The starting design was a 118-residue nanobody set against an HMA domain-containing protein from Actinomycetes. Every structure and binding outcome described here came from computation, not experiment.

Target sequence: MTTTVNVAGMTCGHCVSSVKEELAEVPGVTAVDVDLHSGGVSPVTIESSRELAPAEITEAVAEAGYSVA

Starting nanobody: QVQLVESGGGLVQAGGSLRLSCAASGSTISLYAMGWYRQAPGKERELVAAISRRGRPLYYADSVKGRFTISRDNAKNTVYLQMNSLKPEDTAVYYCAARLRGYLYDYWGQGTQVTVSS

Predicted starting complex, target first:
């Protein structure tokens, strides 16, 4: 299953790593790809072995310090 | 490489409680997100509960919400599943799983049997 969300507020590679680490903790996540658009909205593509509730993604992104747009 | 051993399973009457433990060795669990899965005979393994490396619950299956609680004690290198108000449908082998920070695969324990009689 593939889910794409837009994440605001990312500016650098450390930001990308933080988002990936938090999303990787979500059970069932198998891949995370970040298309960084520094200073804007960056698409994040999440592959998973189960359906992810929107709140699971939103909370992981918030834990990394960013927000789903 | 982390190694996981589950314990605390057994036979219990419906309405009863059990606490499962998952003891880790070979690495500190402070670097891992942890989870409990279960598999009943003839069924697919299902995710029951998960907890972040910092101790925030990440997930509970709808069938266990309000009855089960995942927790961790990093000082004892152990993760727990407190199971209350047990039902016969909770009967399964329960597995502990660990995911290292930044990685996308899990390490698994051997499982502990929980049997709930009606």
């Amino acid at each position: 299953m593939t889910t794409t969300v837009n994440v605001a507020g990312m500016t650098c590679g450390h930001c990308v790593s933080s988002v990936k680490e938090e999303l990787a903790e979500v059970p069932g996540v198998t891949a995370v790809d970040v298309d960084l658009h520094s200073g804007g909205v960056s698409p994040v593509t999440i592959e998973s072995s189960r359906e992810l509730a929107p709140a699971e993604i939103t909370e992981a992104v918030a834990e990394a310090g960013y927000s789903v747009a | 490489q982390v190694q996981l051993v589950e314990s605390g399973g057994g036979l219990v009457q419906a309405g009863g409680s059990l606490r499962l433990s998952c003891a880790a060795s070979g690495s500190t669990i402070s670097l891992y997100a942890m989870g409990w899965y279960r598999q009943a005979p003839g069924k697919e393994r299902e995710l029951v509960a998960a907890i972040s490396r910092r101790g925030r619950p990440l997930y509970y299956a709808d069938s266990v919400k309000g009855r089960f609680t995942i927790s961790r004690d990093n000082a004892k290198n152990t993760v727990y599943l407190q199971m209350n108000s047990l039902k016969p449908e909770d009967t399964a082998v329960y597995y502990c799983a660990a995911r290292l920070r930044g990685y996308l695969y899990d390490y698994w324990g051997q499982g502990t049997q929980v049997t709930v009689s009606s």

With each chain numbered sequentially, the site comprised an acidic helix (target E21 to E25), the following loop and strand (V26 to V32), R50 and a second acidic helix (E56 to E63). The binder's CDR2 formed salt bridges, from R53 to target E22 and E25 and from R54 and R56 to E63. Binder A33 and L58 rested against E25, and L47 and A50 against P27, while CDR3 reached from E21 to T30.

Each step edited the best design so far and was compared with it. Only improvements were carried forward, and all edited residues belonged to the binder.

## Step 1: Y59→W/L104→I

Y59 in CDR2 lay against target R50, and L104 in CDR3 against A24, V29 and T30. These edits appeared to leave predicted affinity far lower. No reliable pose emerged, so neither the larger ring nor the branching of isoleucine could be singled out.

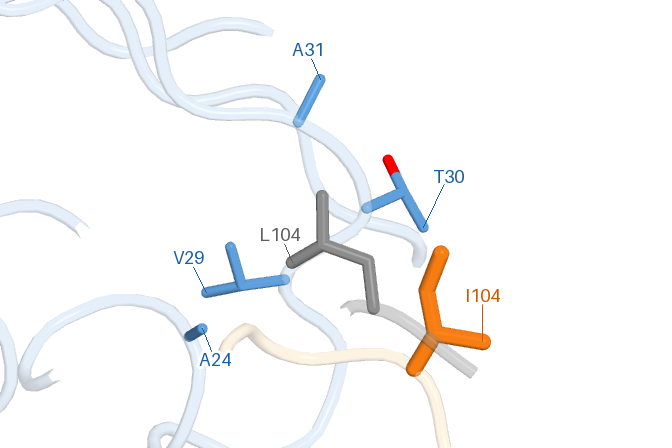
L104→I laid onto the earlier pose near target A24, V29, T30 and A31, with the old side chain gray, the new one orange and the target blue. These views use one predicted model apiece and draw its polar contacts as dashes; the text follows the consensus of the predictions, so the two can differ.

## Step 2: S52→N

S52 in CDR2 only grazed target E25. The edit made essentially no difference to modelled complex formation, and serine stayed. Asparagine brushed E25 and E63, apparently fitting without adding a useful interaction.

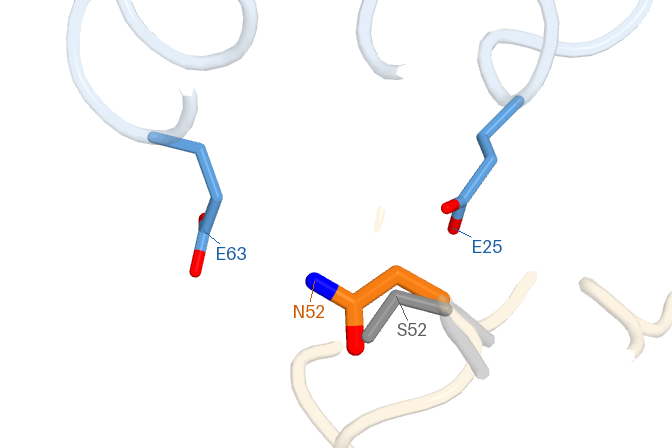
S52→N beside target E25 and E63.

## Step 3: S52→W/R101→N

S52 bordered target E25, while R101 in CDR3 leaned on E21. With these edits, the target was predicted to find the binder a far looser partner. The complex could not be placed with confidence; crowding by tryptophan and loss of a positive charge near E21 were both plausible causes.

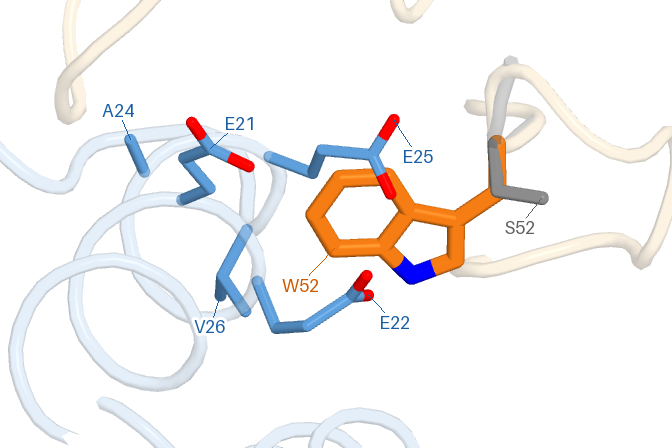
S52→W laid onto the earlier pose near target E21, E22 and E25.

## Step 4: R54→K/Y103→Q/L104→Y

R54 paired with target E63, Y103 in CDR3 skimmed A24, and L104 covered A24, V29 and T30. Together the edits appeared to raise predicted affinity, and all were carried forward. K54 made no lasting contact and Q103 still skimmed A24, but Y104 extended its reach to A31 and V32. The ring's broader coverage of the strand was a likely contributor, although it was not isolated.

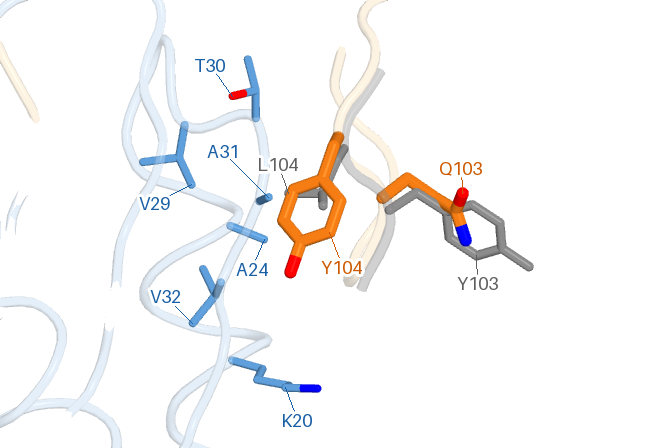
L104→Y and Y103→Q near target A24 and V29 to V32.

## Step 5: S52→H

S52 still made only glancing contact with target E25. The modelled consequence for complex formation was a loss. Histidine hydrogen-bonded to E22 and pressed against E25, so the added contacts did not explain the result; its ring may have been too bulky here.

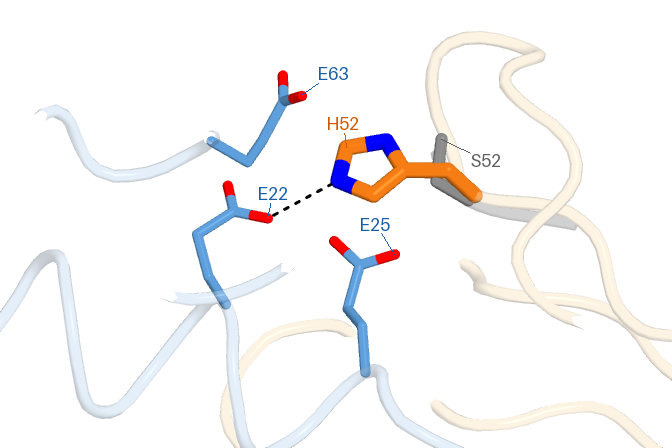
S52→H among target E22, E25 and E63.

## Step 6: S52→Q/Y59→F

S52 sat at the edge of target E25, and Y59 against R50. The edited binder was expected to be a much looser partner. Without a dependable pose, the effect of a longer side chain at 52 could not be separated from removal of the hydroxyl at 59.

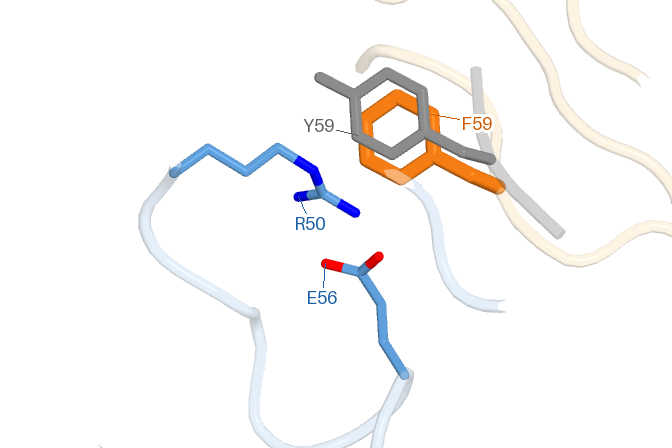
Y59→F near target R50 and E56.

## Step 7: R53→H/L58→F/R99→I

R53 bridged to target E22 and E25, L58 now touched both E25 and P27, and R99 in CDR3 hydrogen-bonded to the backbone of A24 and V29. Predicted affinity came out far lower, with no convincing arrangement of the complex. Isoleucine could not reproduce the side-chain hydrogen bonds of R99, one possible cause among the three edits.

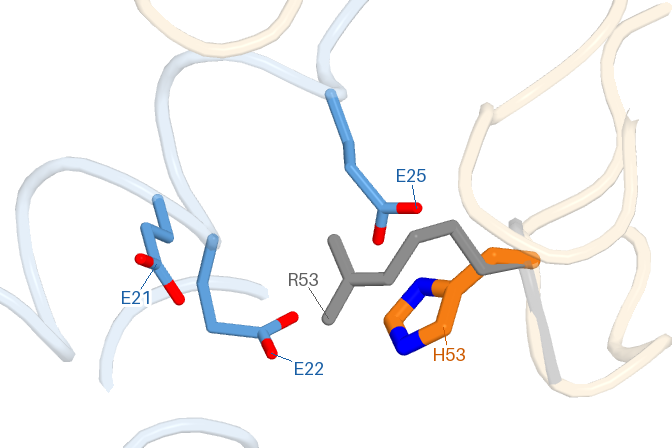
R53→H laid onto the earlier pose near target E21, E22 and E25.

## Step 8: Y59→L

Y59 rested on target R50. Replacing it brought a loss in modelled complex formation. Leucine touched P27 instead, and the binder's framework residue L47 also lost contact with R50. This suggested that tyrosine, whose flat ring can lie along an arginine, supported that side of the interface.

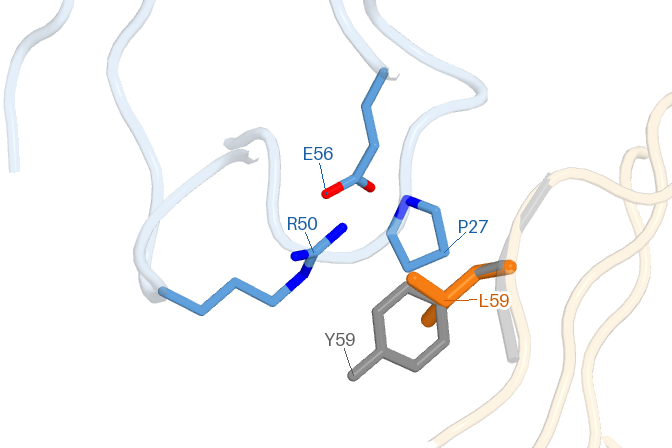
Y59→L near target P27, R50 and E56.

## Step 9: Y59→H/G102→H

Y59 adjoined target R50, and G102 in CDR3 lightly touched E21 and A24. The target was predicted to find this variant a far looser partner. No trustworthy pose was obtained. Histidine may have replaced tyrosine poorly, or hindered a loop conformation that glycine allowed.

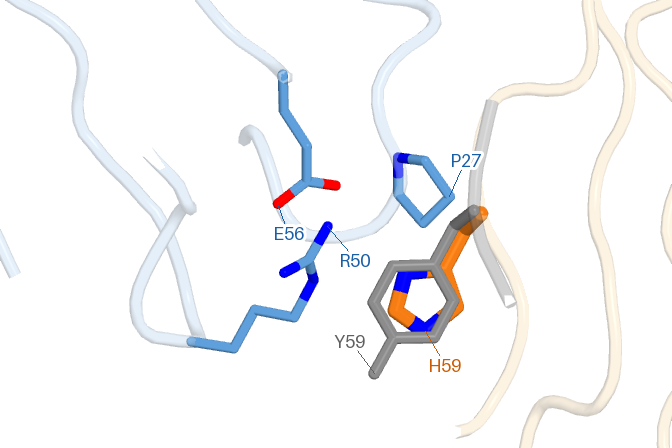
Y59→H near target P27, R50 and E56.

## Step 10: L31→D

L31 in CDR1 had no consistent contact with the target. The edit appeared to leave predicted affinity higher, and it joined the best design so far. Aspartate made no consistent contact either, so the contacts offered no explanation; an indirect effect on the binder's loops was possible.

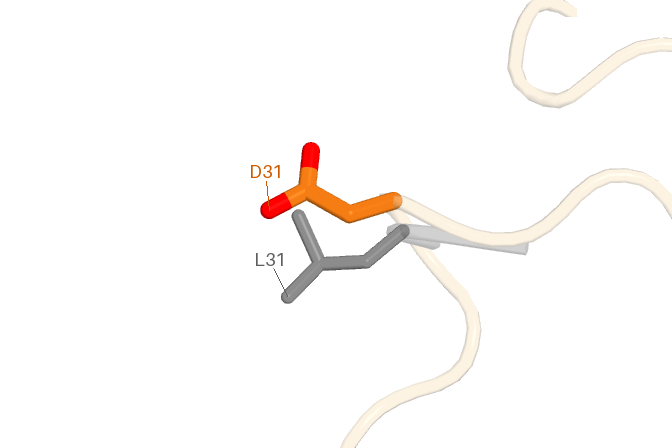
L31→D, with no target residue close enough to be drawn.

## Step 11: R53→Y/L58→D

R53 paired with target E22 and E25, while L58 lay over E25 and P27. The computed effect on complex formation was a large loss, and the pose was uncertain. Aspartate replaced a nonpolar contact with a negative charge near E25, which was plausibly unfavorable, though tyrosine may also have fitted poorly.

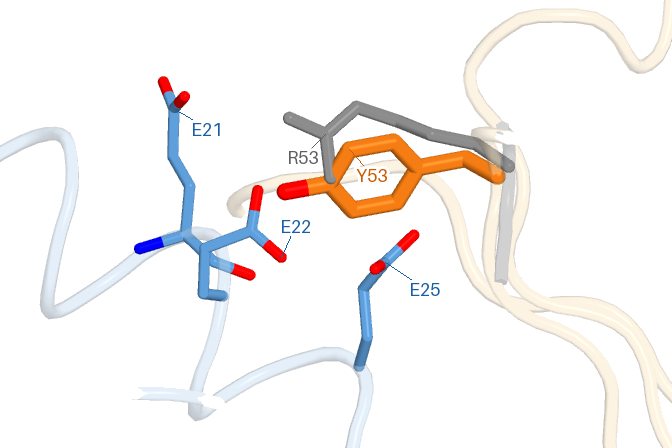
R53→Y laid onto the earlier pose near target E21, E22 and E25.

## Step 12: R53→K/G102→L/Y104→F

R53 bridged to target E22 and E25, and G102 grazed E21 and A24. Y104 covered A24 and V29 to V32, hydrogen-bonding to the V32 backbone. These edits were expected to make a much looser partner.

K53 kept a backbone hydrogen bond to E25 but no salt bridges, L102 had no stable contact, and F104 touched only T30. Binder R101 gained a salt bridge to E21. The pattern suggested that CDR3 had shifted, perhaps to accommodate leucine.

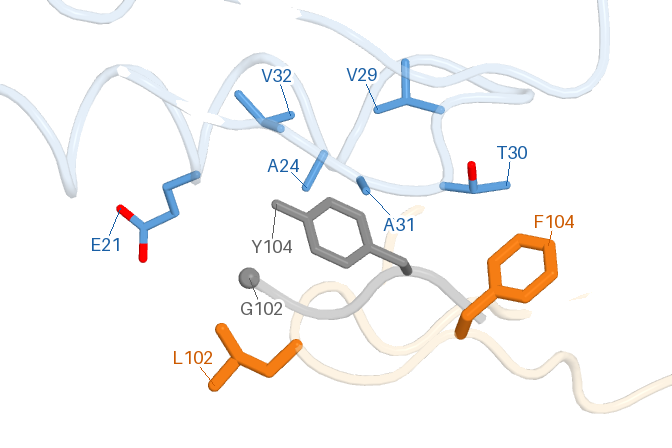
Y104→F and G102→L near target E21, A24 and V29 to V32.

## Step 13: R101→W/G102→D/Y104→Q

R101 leaned on target E21, G102 skirted E21 and A24, and Y104 spanned the patch from A24 to V32. Predicted affinity fell sharply. W101 met E21 and A24, but D102 made no persistent contact and Q104 merely brushed T30. Binder A50 left P27, while R53 and R56 gained salt bridges to E21 and E22, respectively. The binder had apparently moved, and the new charge pairs seemed not to compensate for the lost packing.

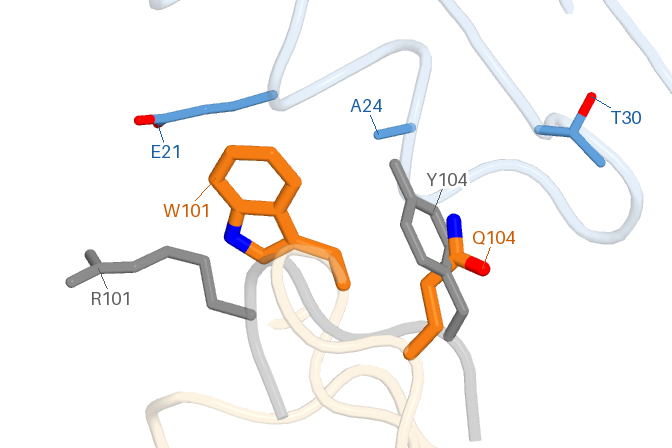
Y104→Q and R101→W near target E21, A24 and T30, with the old binder laid onto the new pose.

## Step 14: R53→I/Y104→F

R53 held its salt bridges to target E22 and E25, and Y104 its packing along the strand and its bond to V32. The modelled consequence was a gain, and both edits were kept.

I53 lost the salt bridges but retained packing and a backbone hydrogen bond with E25. F104 preserved tyrosine's full coverage without the hydrogen bond, and binder Y59 gained contact with E56. Neither edit could be credited alone, but the lost polar interactions were evidently dispensable here. Phenylalanine's poor contact in step 12 therefore probably reflected the accompanying edits.

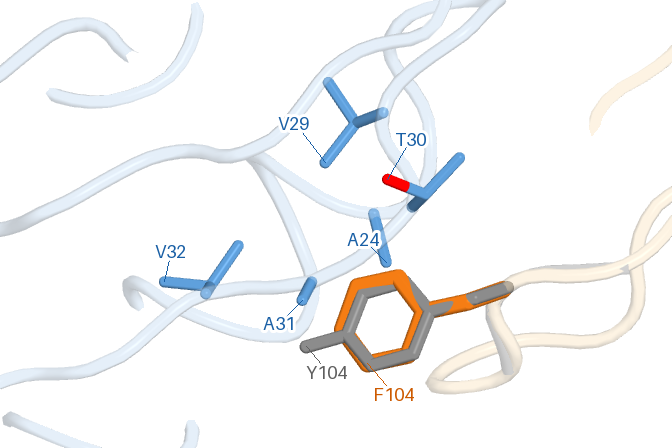
Y104→F against target A24 and V29 to V32.

## Step 15: S52→Y/R56→N

S52 grazed target E25, and R56 by now formed salt bridges with both E59 and E63. The target was predicted to find the variant a far looser partner. No credible pose remained. Losing the charge that faced the second helix, or adding bulk at 52, could have been responsible.

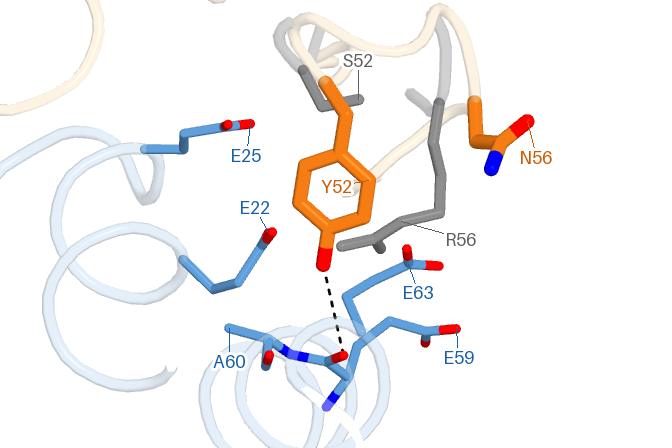
S52→Y and R56→N near target E22, E25, E59 and E63.

## Step 16: Y59→W/R101→K/F104→S

Y59 contacted target R50 and E56, R101 touched E21, and F104 covered A24 and V29 to V32. The edits appeared to leave predicted affinity far lower, without a well-defined complex. Serine was probably too small to replace the ring, though W59 had also featured in the loss at step 1.

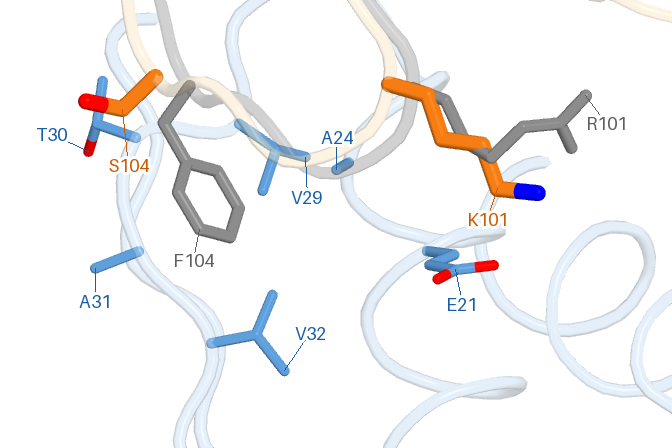
F104→S and R101→K laid onto the earlier pose near target E21, A24 and V29 to V32.

## Step 17: R101→H/G102→W/Q103→K

R101 rested against target E21, G102 brushed E21 and A24, and Q103 brushed A24. The computed result was a large loss in complex formation, with no reliable placement of the binder. Every replacement of G102 had accompanied a large loss, suggesting a need for glycine, although it was never edited alone.

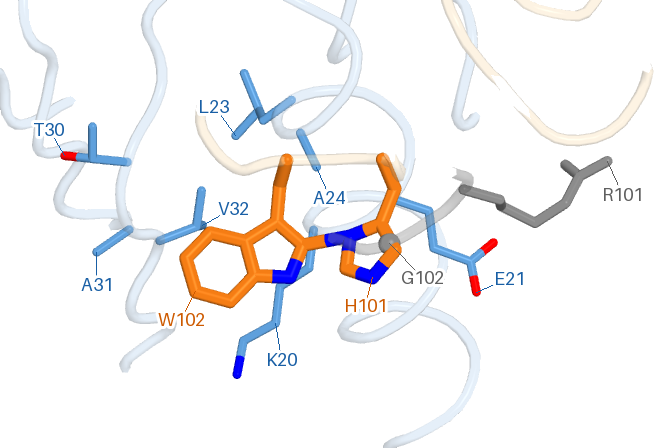
G102→W and R101→H laid onto the earlier pose near target K20, E21, A24 and T30 to V32.

## The final design and the target's preferences

The best design overall came from step 14 and carried L31→D/R53→I/R54→K/Y103→Q/L104→F relative to the start. It was predicted to bind far better than the starting design, with a confidently modelled interface.

Final nanobody: QVQLVESGGGLVQAGGSLRLSCAASGSTISDYAMGWYRQAPGKERELVAAISIKGRPLYYADSVKGRFTISRDNAKNTVYLQMNSLKPEDTAVYYCAARLRGQFYDYWGQGTQVTVSS

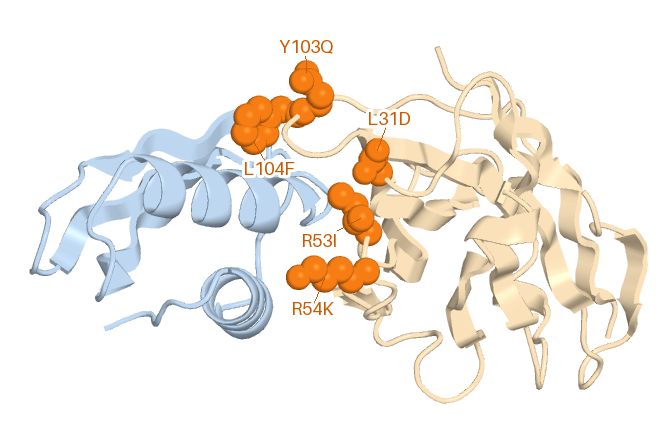
The final complex, with the target pale blue, the binder pale orange and the side chains that differ from the start as orange spheres.

The predictions favored an aromatic ring at binder position 104, covering target A24 and V29 to V32, and tyrosine at 59, against R50 and E56. Nonpolar A33, L47, A50, I53 and L58 formed the surface around target E25 and P27. Aspartate was preferred to leucine at 31, away from the interface.

The best design also retained R56 opposite E59 and E63, R99 at the backbone of A24 and V29, and R101 against E21, although none was tested alone. Despite the site's acidity, it managed without salt bridges from positions 53 and 54.

The predictions argued against bulk at 52 and against replacing Y59. On the weaker evidence of combined edits, they also disfavored replacing G102, a negative charge at 58, and a small or polar nonaromatic side chain at 104.